Side-chain substitutions in a minibinder against a bacterial DUF2017 domain-containing protein

The starting design was a helical minibinder of 70 residues that could not be placed reliably on its target, a bacterial DUF2017 domain-containing protein. All structures and effects on binding described here came from computational prediction, and none was measured in a laboratory.

Target sequence: MKVVPTLEGGLKIDVETATDWLVLEQIPGDAMDNGAEGLPERLGALMDDDCDWDEVVIPELKTFFSGQLRRVREVLKQAQDEAGDDGDDDAGAVFIGREDAGDWYGALNQARLSLETRYKFGPTDGIESLEAFPEAKRSAFIRSQFYCALQSILLEYVLD

Starting design: GRTMRELLKLIFRGFLREQGPWEEIAIRALSRRAGSPEERAAVRRRVYRDFGRIVRDGDRDLQRELRRYP

Folding the sequences together gives this model.
Amino acid sequence: MKVVPTLEGGLKIDVETATDWLVLEQIPGDAMDNGAEGLPERLGALMDDDCDWDEVVIPELKTFFSGQLRRVREVLKQAQDEAGDDGDDDAGAVFIGREDAGDWYGALNQARLSLETRYKFGPTDGIESLEAFPEAKRSAFIRSQFYCALQSILLEYVLD
Amino acid sequence: GRTMRELLKLIFRGFLREQGPWEEIAIRALSRRAGSPEERAAVRRRVYRDFGRIVRDGDRDLQRELRRYP
């Protein structure tokens, strides 16, 4: 998988293998596989004296966050359709335009927060800790690192 | 270490990037329950104050964590 900036101020992700597609598709999957309290609820706990937050604000924030995930799925589906239908290893390209970069950034952030909530990597965990992790936690940590790298590229070339 | 330091900076920068839309959503939702222009203005001030506090507290905590990872 290769990620390069475009002349139009967006990103192009060159998808080279079926594994690359699976990794990208896991972004919204990880974001939705959250067994812990979500970001709208966590923000509400930090607000002073706002008894209407849960009833009024949380539903709209959830709609906003869901919309980001839906947009990423739409872009990925369109890119897969354009790559053709004949197999598991089809190469392709995913284009993240400037208008979509915020939704991608937010989706990646949601996926990382979900993985952190579920697996609790901690600030001292790094590549040296991978051998000690159960397989599922190790895989999640690697995905989290990839999401972080993609966010960094978005900030450097598209959003900044 | 140094890699964790860079990750912490990137996480906080991402929060600052997303804060504006979250504030606007909260203001709009809470303002629908307000009965007067004065109450709507109070909602806006309160949301900005609380999000501003969250950002300042987050920055302070980040700087403290960064000192632990030279």
């Amino acid at each position: 998988m290769k990620v390069v900036p475009t002349l139009e101020g967006g990103l192009k992700i060159d998808v080279e293998t079926a594994t690359d597609w699976l990794v990208l598709e896991q972004i919204p999957g990880d974001a939705m596989d959250n067994g812990a309290e979500g970001l709208p609820e966590r923000l509400g706990a930090l607000m002073d004296d706002d008894c209407d937050w849960d009833e009024v604000v949380i539903p709209e924030l959830k709609t906003f966050f869901s919309g980001q995930l839906r947009r990423v799925r739409e872009v990925l589906k369109q890119a897969q359709d354009e790559a053709g239908d004949d197999g598991d290893d089809d190469a392709g390209a995913v284009f993240i335009g400037r208008e979509d970069a915020g939704d991608w950034y937010g989706a990646l952030n949601q996926a990382r927060l979900s993985l952190e909530t579920r697996y609790k990597f901690g600030p001292t965990d790094g590549i040296e800790s991978l051998e000690a992790f159960p397989e599922a936690k190790r895989s999640a940590f690697i995905r989290s690192q990839f999401y972080c790298a993609l966010q960094s590229i978005l900030l450097e070339y598209v959003l900044d | 270490g140094r890699t964790m330091r860079e990750l912490l900076k990137l996480i906080f920068r991402g929060f600052l990037r997303e804060q504006g839309p979250w504030e606007e959503i909260a203001i709009r939702a809470l303002s629908r329950r307000a009965g007067s222009p004065e109450e709507r203005a109070a909602v806006r001030r309160r949301v900005y104050r609380d999000f501003g506090r969250i950002v300042r507290d987050g920055d302070r905590d980040l700087q403290r964590e960064l000192r632990r990872y030279p």

Each candidate was made from the best design so far, the incumbent, and compared with it. Substitutions always refer to binder residues.

The first candidate, F15A/A29T, ranked worse than the starting design. In helix 1, it removed an aromatic ring and replaced a small, helix-favoring alanine with a branched threonine. Either change could have been costly, but neither design had a dependable binding mode in which to trace the loss.

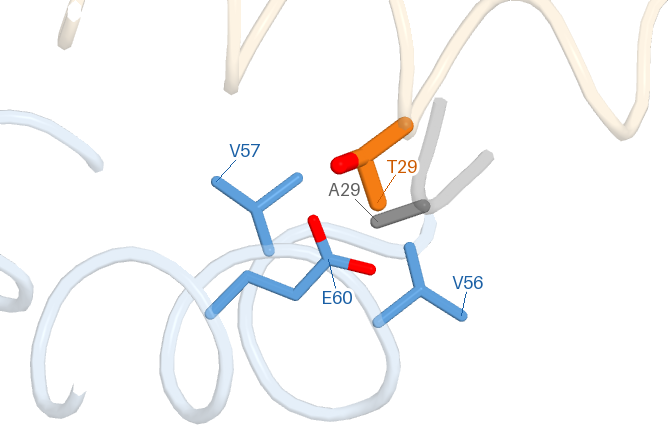
A29T is shown with the old side chain in gray, the new one in orange, and target V56, V57 and E60 in blue. Throughout, dashed lines are the polar contacts of just the one model drawn; only those that persist from model to model count as bonds in the text.

L30P/D50A was inferior by the score. Proline lacks the backbone amide hydrogen that a helix relies on and may have distorted helix 1, while alanine removed a negative charge from helix 2. The binder's position remained uncertain, and the two effects could not be separated.

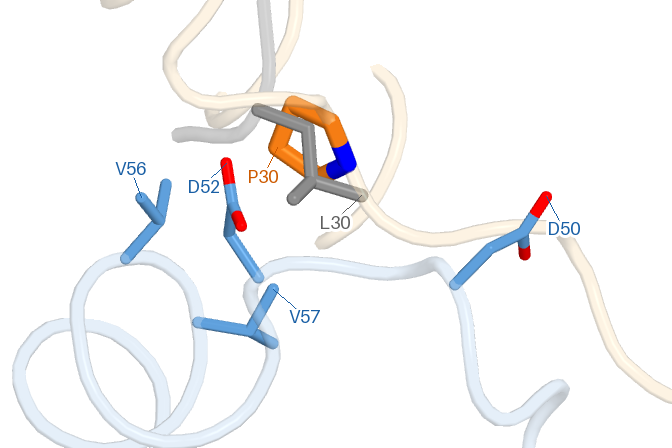
L30P is shown beside target D50, D52, V56 and V57.

E18I/L30F was predicted to destabilize the complex. Helix 1 exchanged an acid for a branched hydrocarbon and a leucine for a larger aromatic ring. The added nonpolar surface did not produce a well-defined interface.

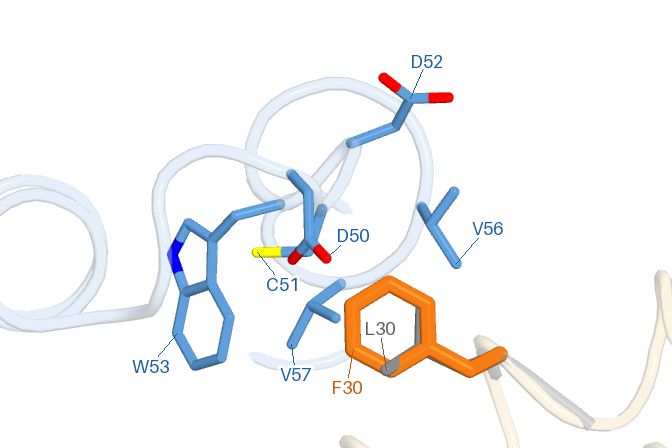
L30F appears with target residues including D52, W53, V56 and V57.

With A26N/R33Y, the design ranked worse. Asparagine generally supports a helix less well than alanine, and tyrosine took a positive charge from helix 1. No trustworthy contacts were available to show which mattered.

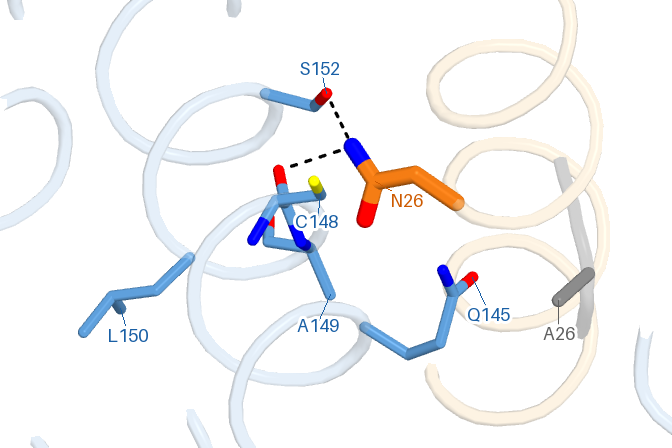
A26N is shown near target Q145, C148, A149 and S152, with the old binder laid onto the new pose.

The single substitution I25R also scored as inferior. It put a long, charged side chain at a hydrophobic position in helix 1. The result suggested a preference for a nonpolar residue there, although the binding mode stayed unresolved.

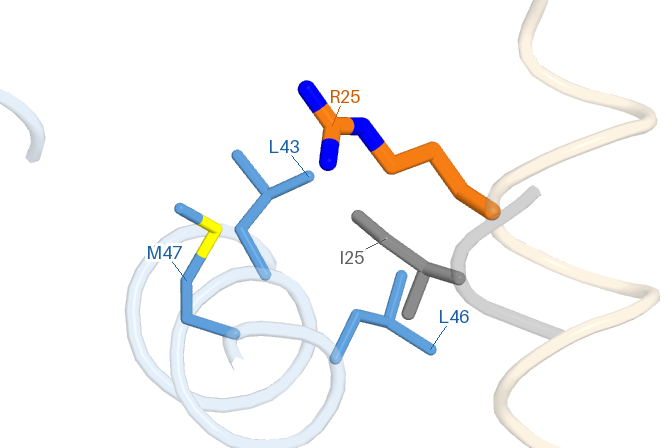
I25R is shown near target L43, L46 and M47, with the old binder superimposed on the new pose.

L10M/R53I ranked worse than the incumbent. Methionine kept the helix 1 site nonpolar but made it more flexible, whereas isoleucine removed a charged hydrogen-bond donor from helix 2. The second change was chemically the larger, but this poorly placed candidate did not isolate it.

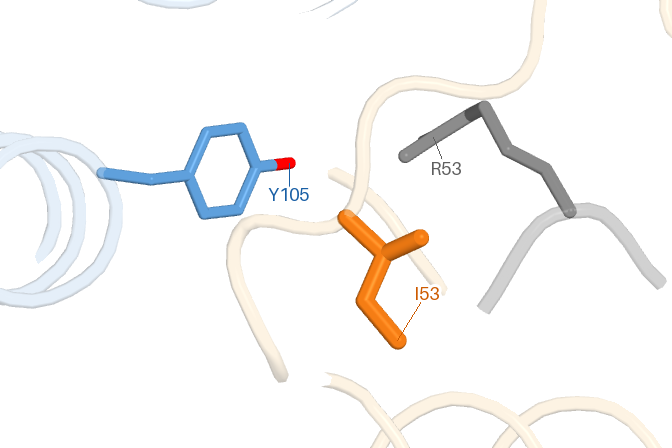
R53I appears beside target Y105, with the old binder overlaid on the new pose.

For A26R/R53F, the prediction was a less stable complex. The pair preserved net charge while adding bulk to helix 1 and an aromatic ring to helix 2. With the placement still uncertain, contacts could not explain the decline.

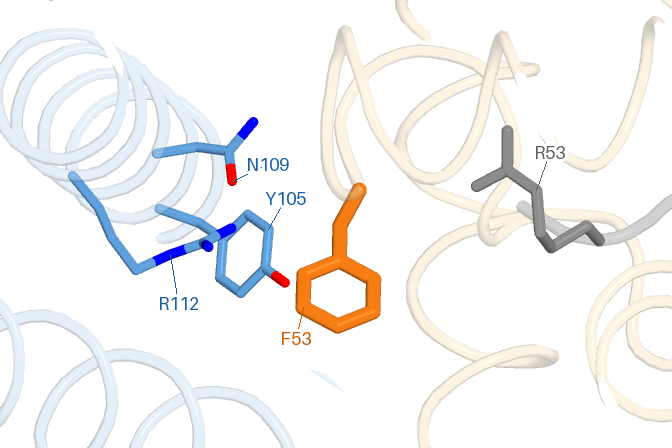
R53F is shown with target Y105, N109 and R112, with the old binder laid onto the new pose.

I54L, in helix 2, was inferior by the score. Isoleucine and leucine have the same composition and differ in where they branch, so the position appeared sensitive to shape. Whether that reflected packing against the target or within the binder was unclear.

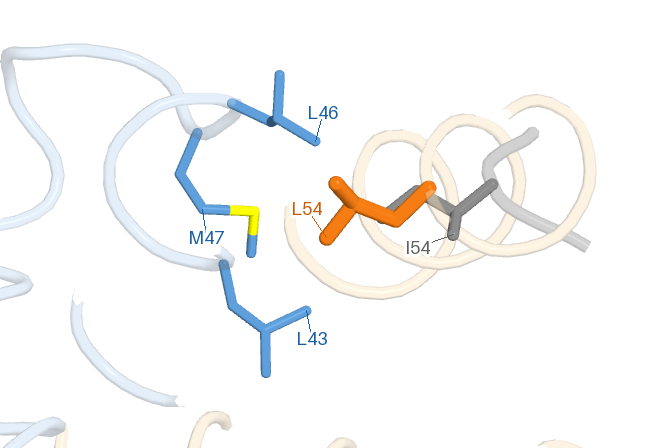
I54L is shown beside target L43, L46 and M47.

R33N/R53M ranked worse. Each of the two helices lost an arginine, which might have reduced attraction to this acidic target, but no settled pose supported that inference.

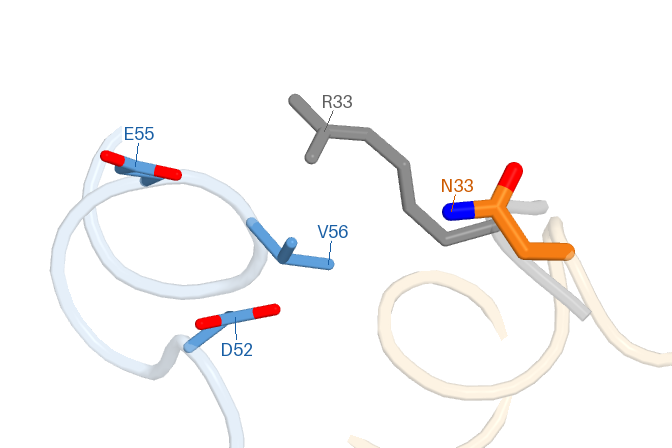
R33N appears with target D52, E55 and V56.

L30H was predicted to destabilize the complex, again without a reliable placement. Unlike the proline and phenylalanine variants, it tested this helix 1 position alone. All three results were consistent with a preference for an aliphatic, helix-favoring side chain.

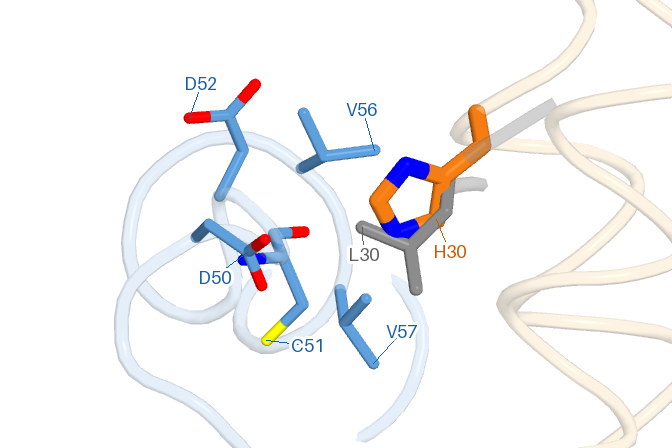
L30H is shown beside target D50, C51, D52, V56 and V57.

E18M ranked about level with the starting design, which remained the incumbent. Exchanging the helix 1 glutamate for a neutral side chain of similar length left the pose undefined, and the charge seemed to matter little in this background.

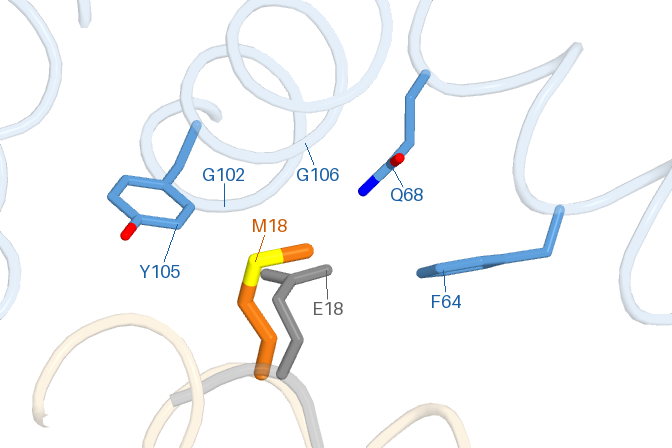
E18M is shown with target F64, Q68, G102, Y105 and G106.

I11R/R13F was superior by the score and became the incumbent. With these helix 1 changes, the binder took up a defined position, in which its R11 lay against target E116 and formed a salt bridge with it. Binder F13 made no persistent contact. The charge pairing offered a plausible explanation, although this candidate alone could not apportion the gain.

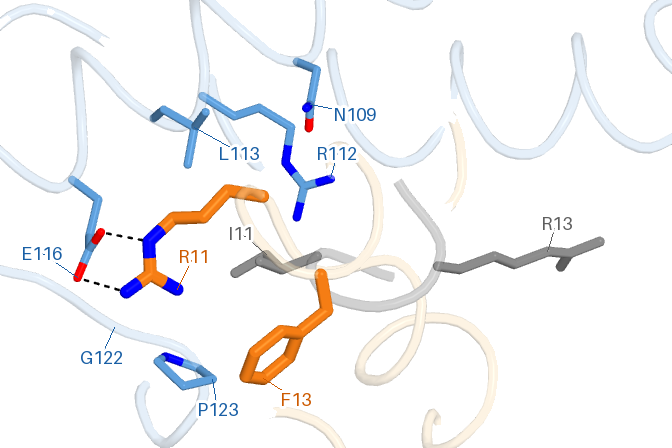
I11R/R13F is shown with target residues including N109, L113, E116 and P123, with the old binder overlaid on the new pose.

F13R ranked better than that incumbent and was carried forward. Where phenylalanine had found no lasting partner, the restored arginine grazed target L155, and the pose shifted. Binder R17 now rested against target L159 and hydrogen-bonded to its backbone, while binder W22 met target F65. Binder R11, F15 and D50 lost their packing against target E116, L39 and D48, respectively.

This design differed from the start only by I11R, so that substitution was beneficial on its own. Because the ranking rose as the packing on target E116 disappeared, that particular contact was probably not essential to the benefit.

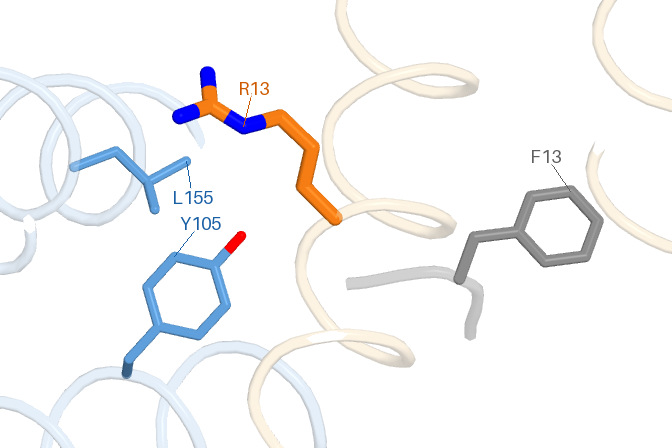
F13R appears with target Y105 and L155, with the old binder superimposed on the new pose.

R2K/P21L was predicted to stabilize the complex greatly and became the incumbent. In a loop near the binder's amino terminus, R2 had made no consistent contact, whereas K2 lay against target E156 in a salt bridge. In helix 1, P21 had packed against target F64, which L21 only brushed. The hydrogen bond from binder R17 to the target L159 backbone was lost, as was a salt bridge between binder R28 and target E60. The gain could have come from the new charge pair, from a more regular helix once proline was removed, or from both.

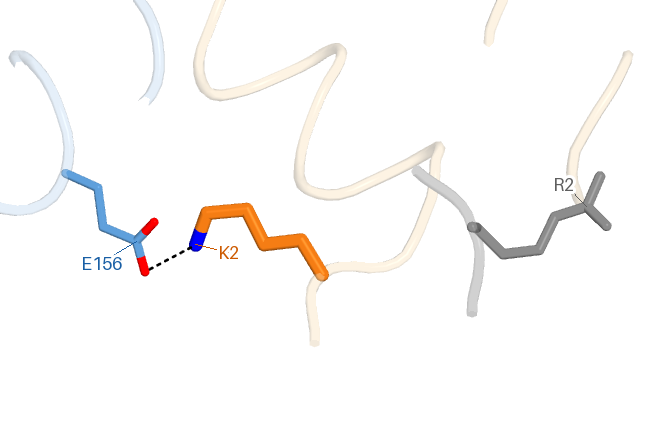
R2K is shown beside target E156, with the old binder laid onto the new pose.

R53L ranked far worse and was not kept. From helix 2, binder R53 had donated a hydrogen bond to the backbone of target L46 and formed a salt bridge with target D48. A leucine side chain can do neither, and the variant could no longer be placed with confidence, suggesting that the arginine served as a polar anchor. The earlier losses with isoleucine, phenylalanine and methionine here agreed with that reading, though each had included a second substitution.

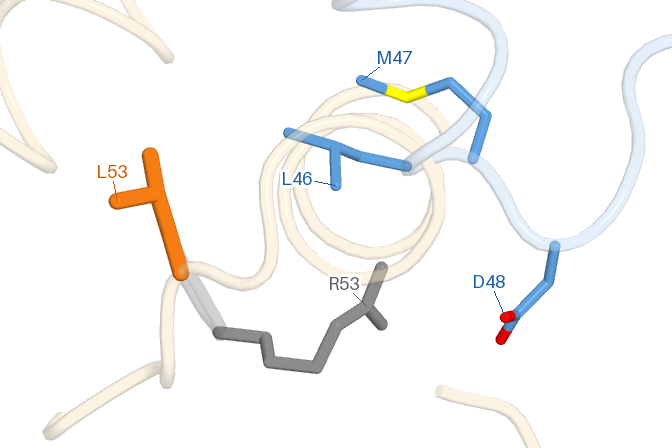
R53L is shown with target L46, M47 and D48, with the variant laid onto the earlier design's pose.

M4E left the ranking essentially unchanged, and the incumbent was retained. Neither methionine nor glutamate at this helix 1 position engaged the target consistently, which probably explained why so different a side chain was tolerated.

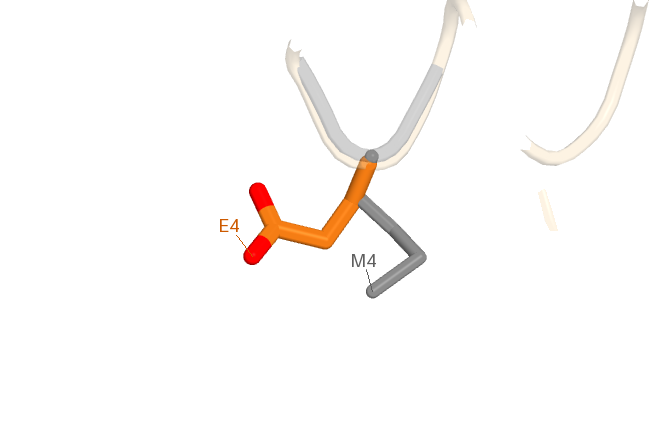
M4E is shown with no target residue close enough to be drawn.

The best design overall was R2K/I11R/P21L, which ranked far better than the start and had a confidently predicted interface.

Final design: GKTMRELLKLRFRGFLREQGLWEEIAIRALSRRAGSPEERAAVRRRVYRDFGRIVRDGDRDLQRELRRYP

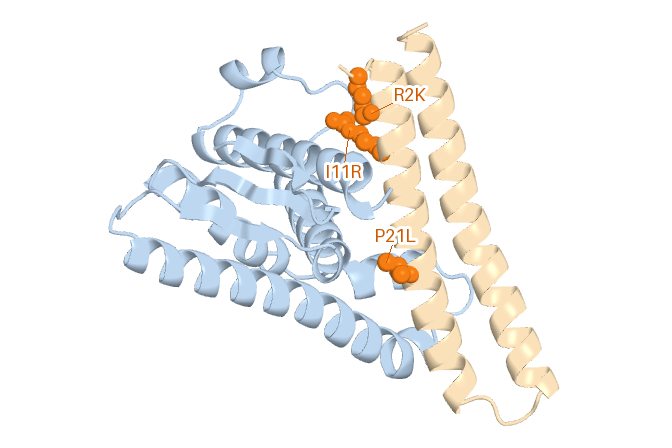
The whole final complex is shown with the target in pale blue, the binder in pale orange, and the side chains that differ from the start as orange spheres.

The predictions favored a largely nonpolar binding face bordered by basic residues. In helix 1, binder W22 sat against target L39, L43 and F65, and binder I25 against target E60, L61 and F64. Binder A26 met target W53 and V57, while binder A29 and L30 both covered target V56 and V57. This arrangement suggested a large aromatic at position 22, aliphatic side chains at 25 and 30, and small ones at 26 and 29, although W22 was never varied and the alanines were changed only alongside other residues. Helix 2 extended the face, with binder F51 on target M47 and W53 and binder I54 on target L46. Toward the start of helix 1, binder L10 contacted target S152 and L155, and binder R11, R17 and E18 lay against target C148, L159 and Y105, respectively.

The target's acidic residues were met by positive charges: binder K2 paired with target E156, binder R32 with target E60, and binder R49 and R53 with target D48. Arginine at binder positions 11 and 53 had direct support from single differences, whereas lysine at 2 and leucine at 21 were supported only as a pair. The predictions favored keeping these residues and avoiding a nonpolar side chain at 53, arginine at 25, a ring in place of leucine at 30, and even the modest change from isoleucine to leucine at 54.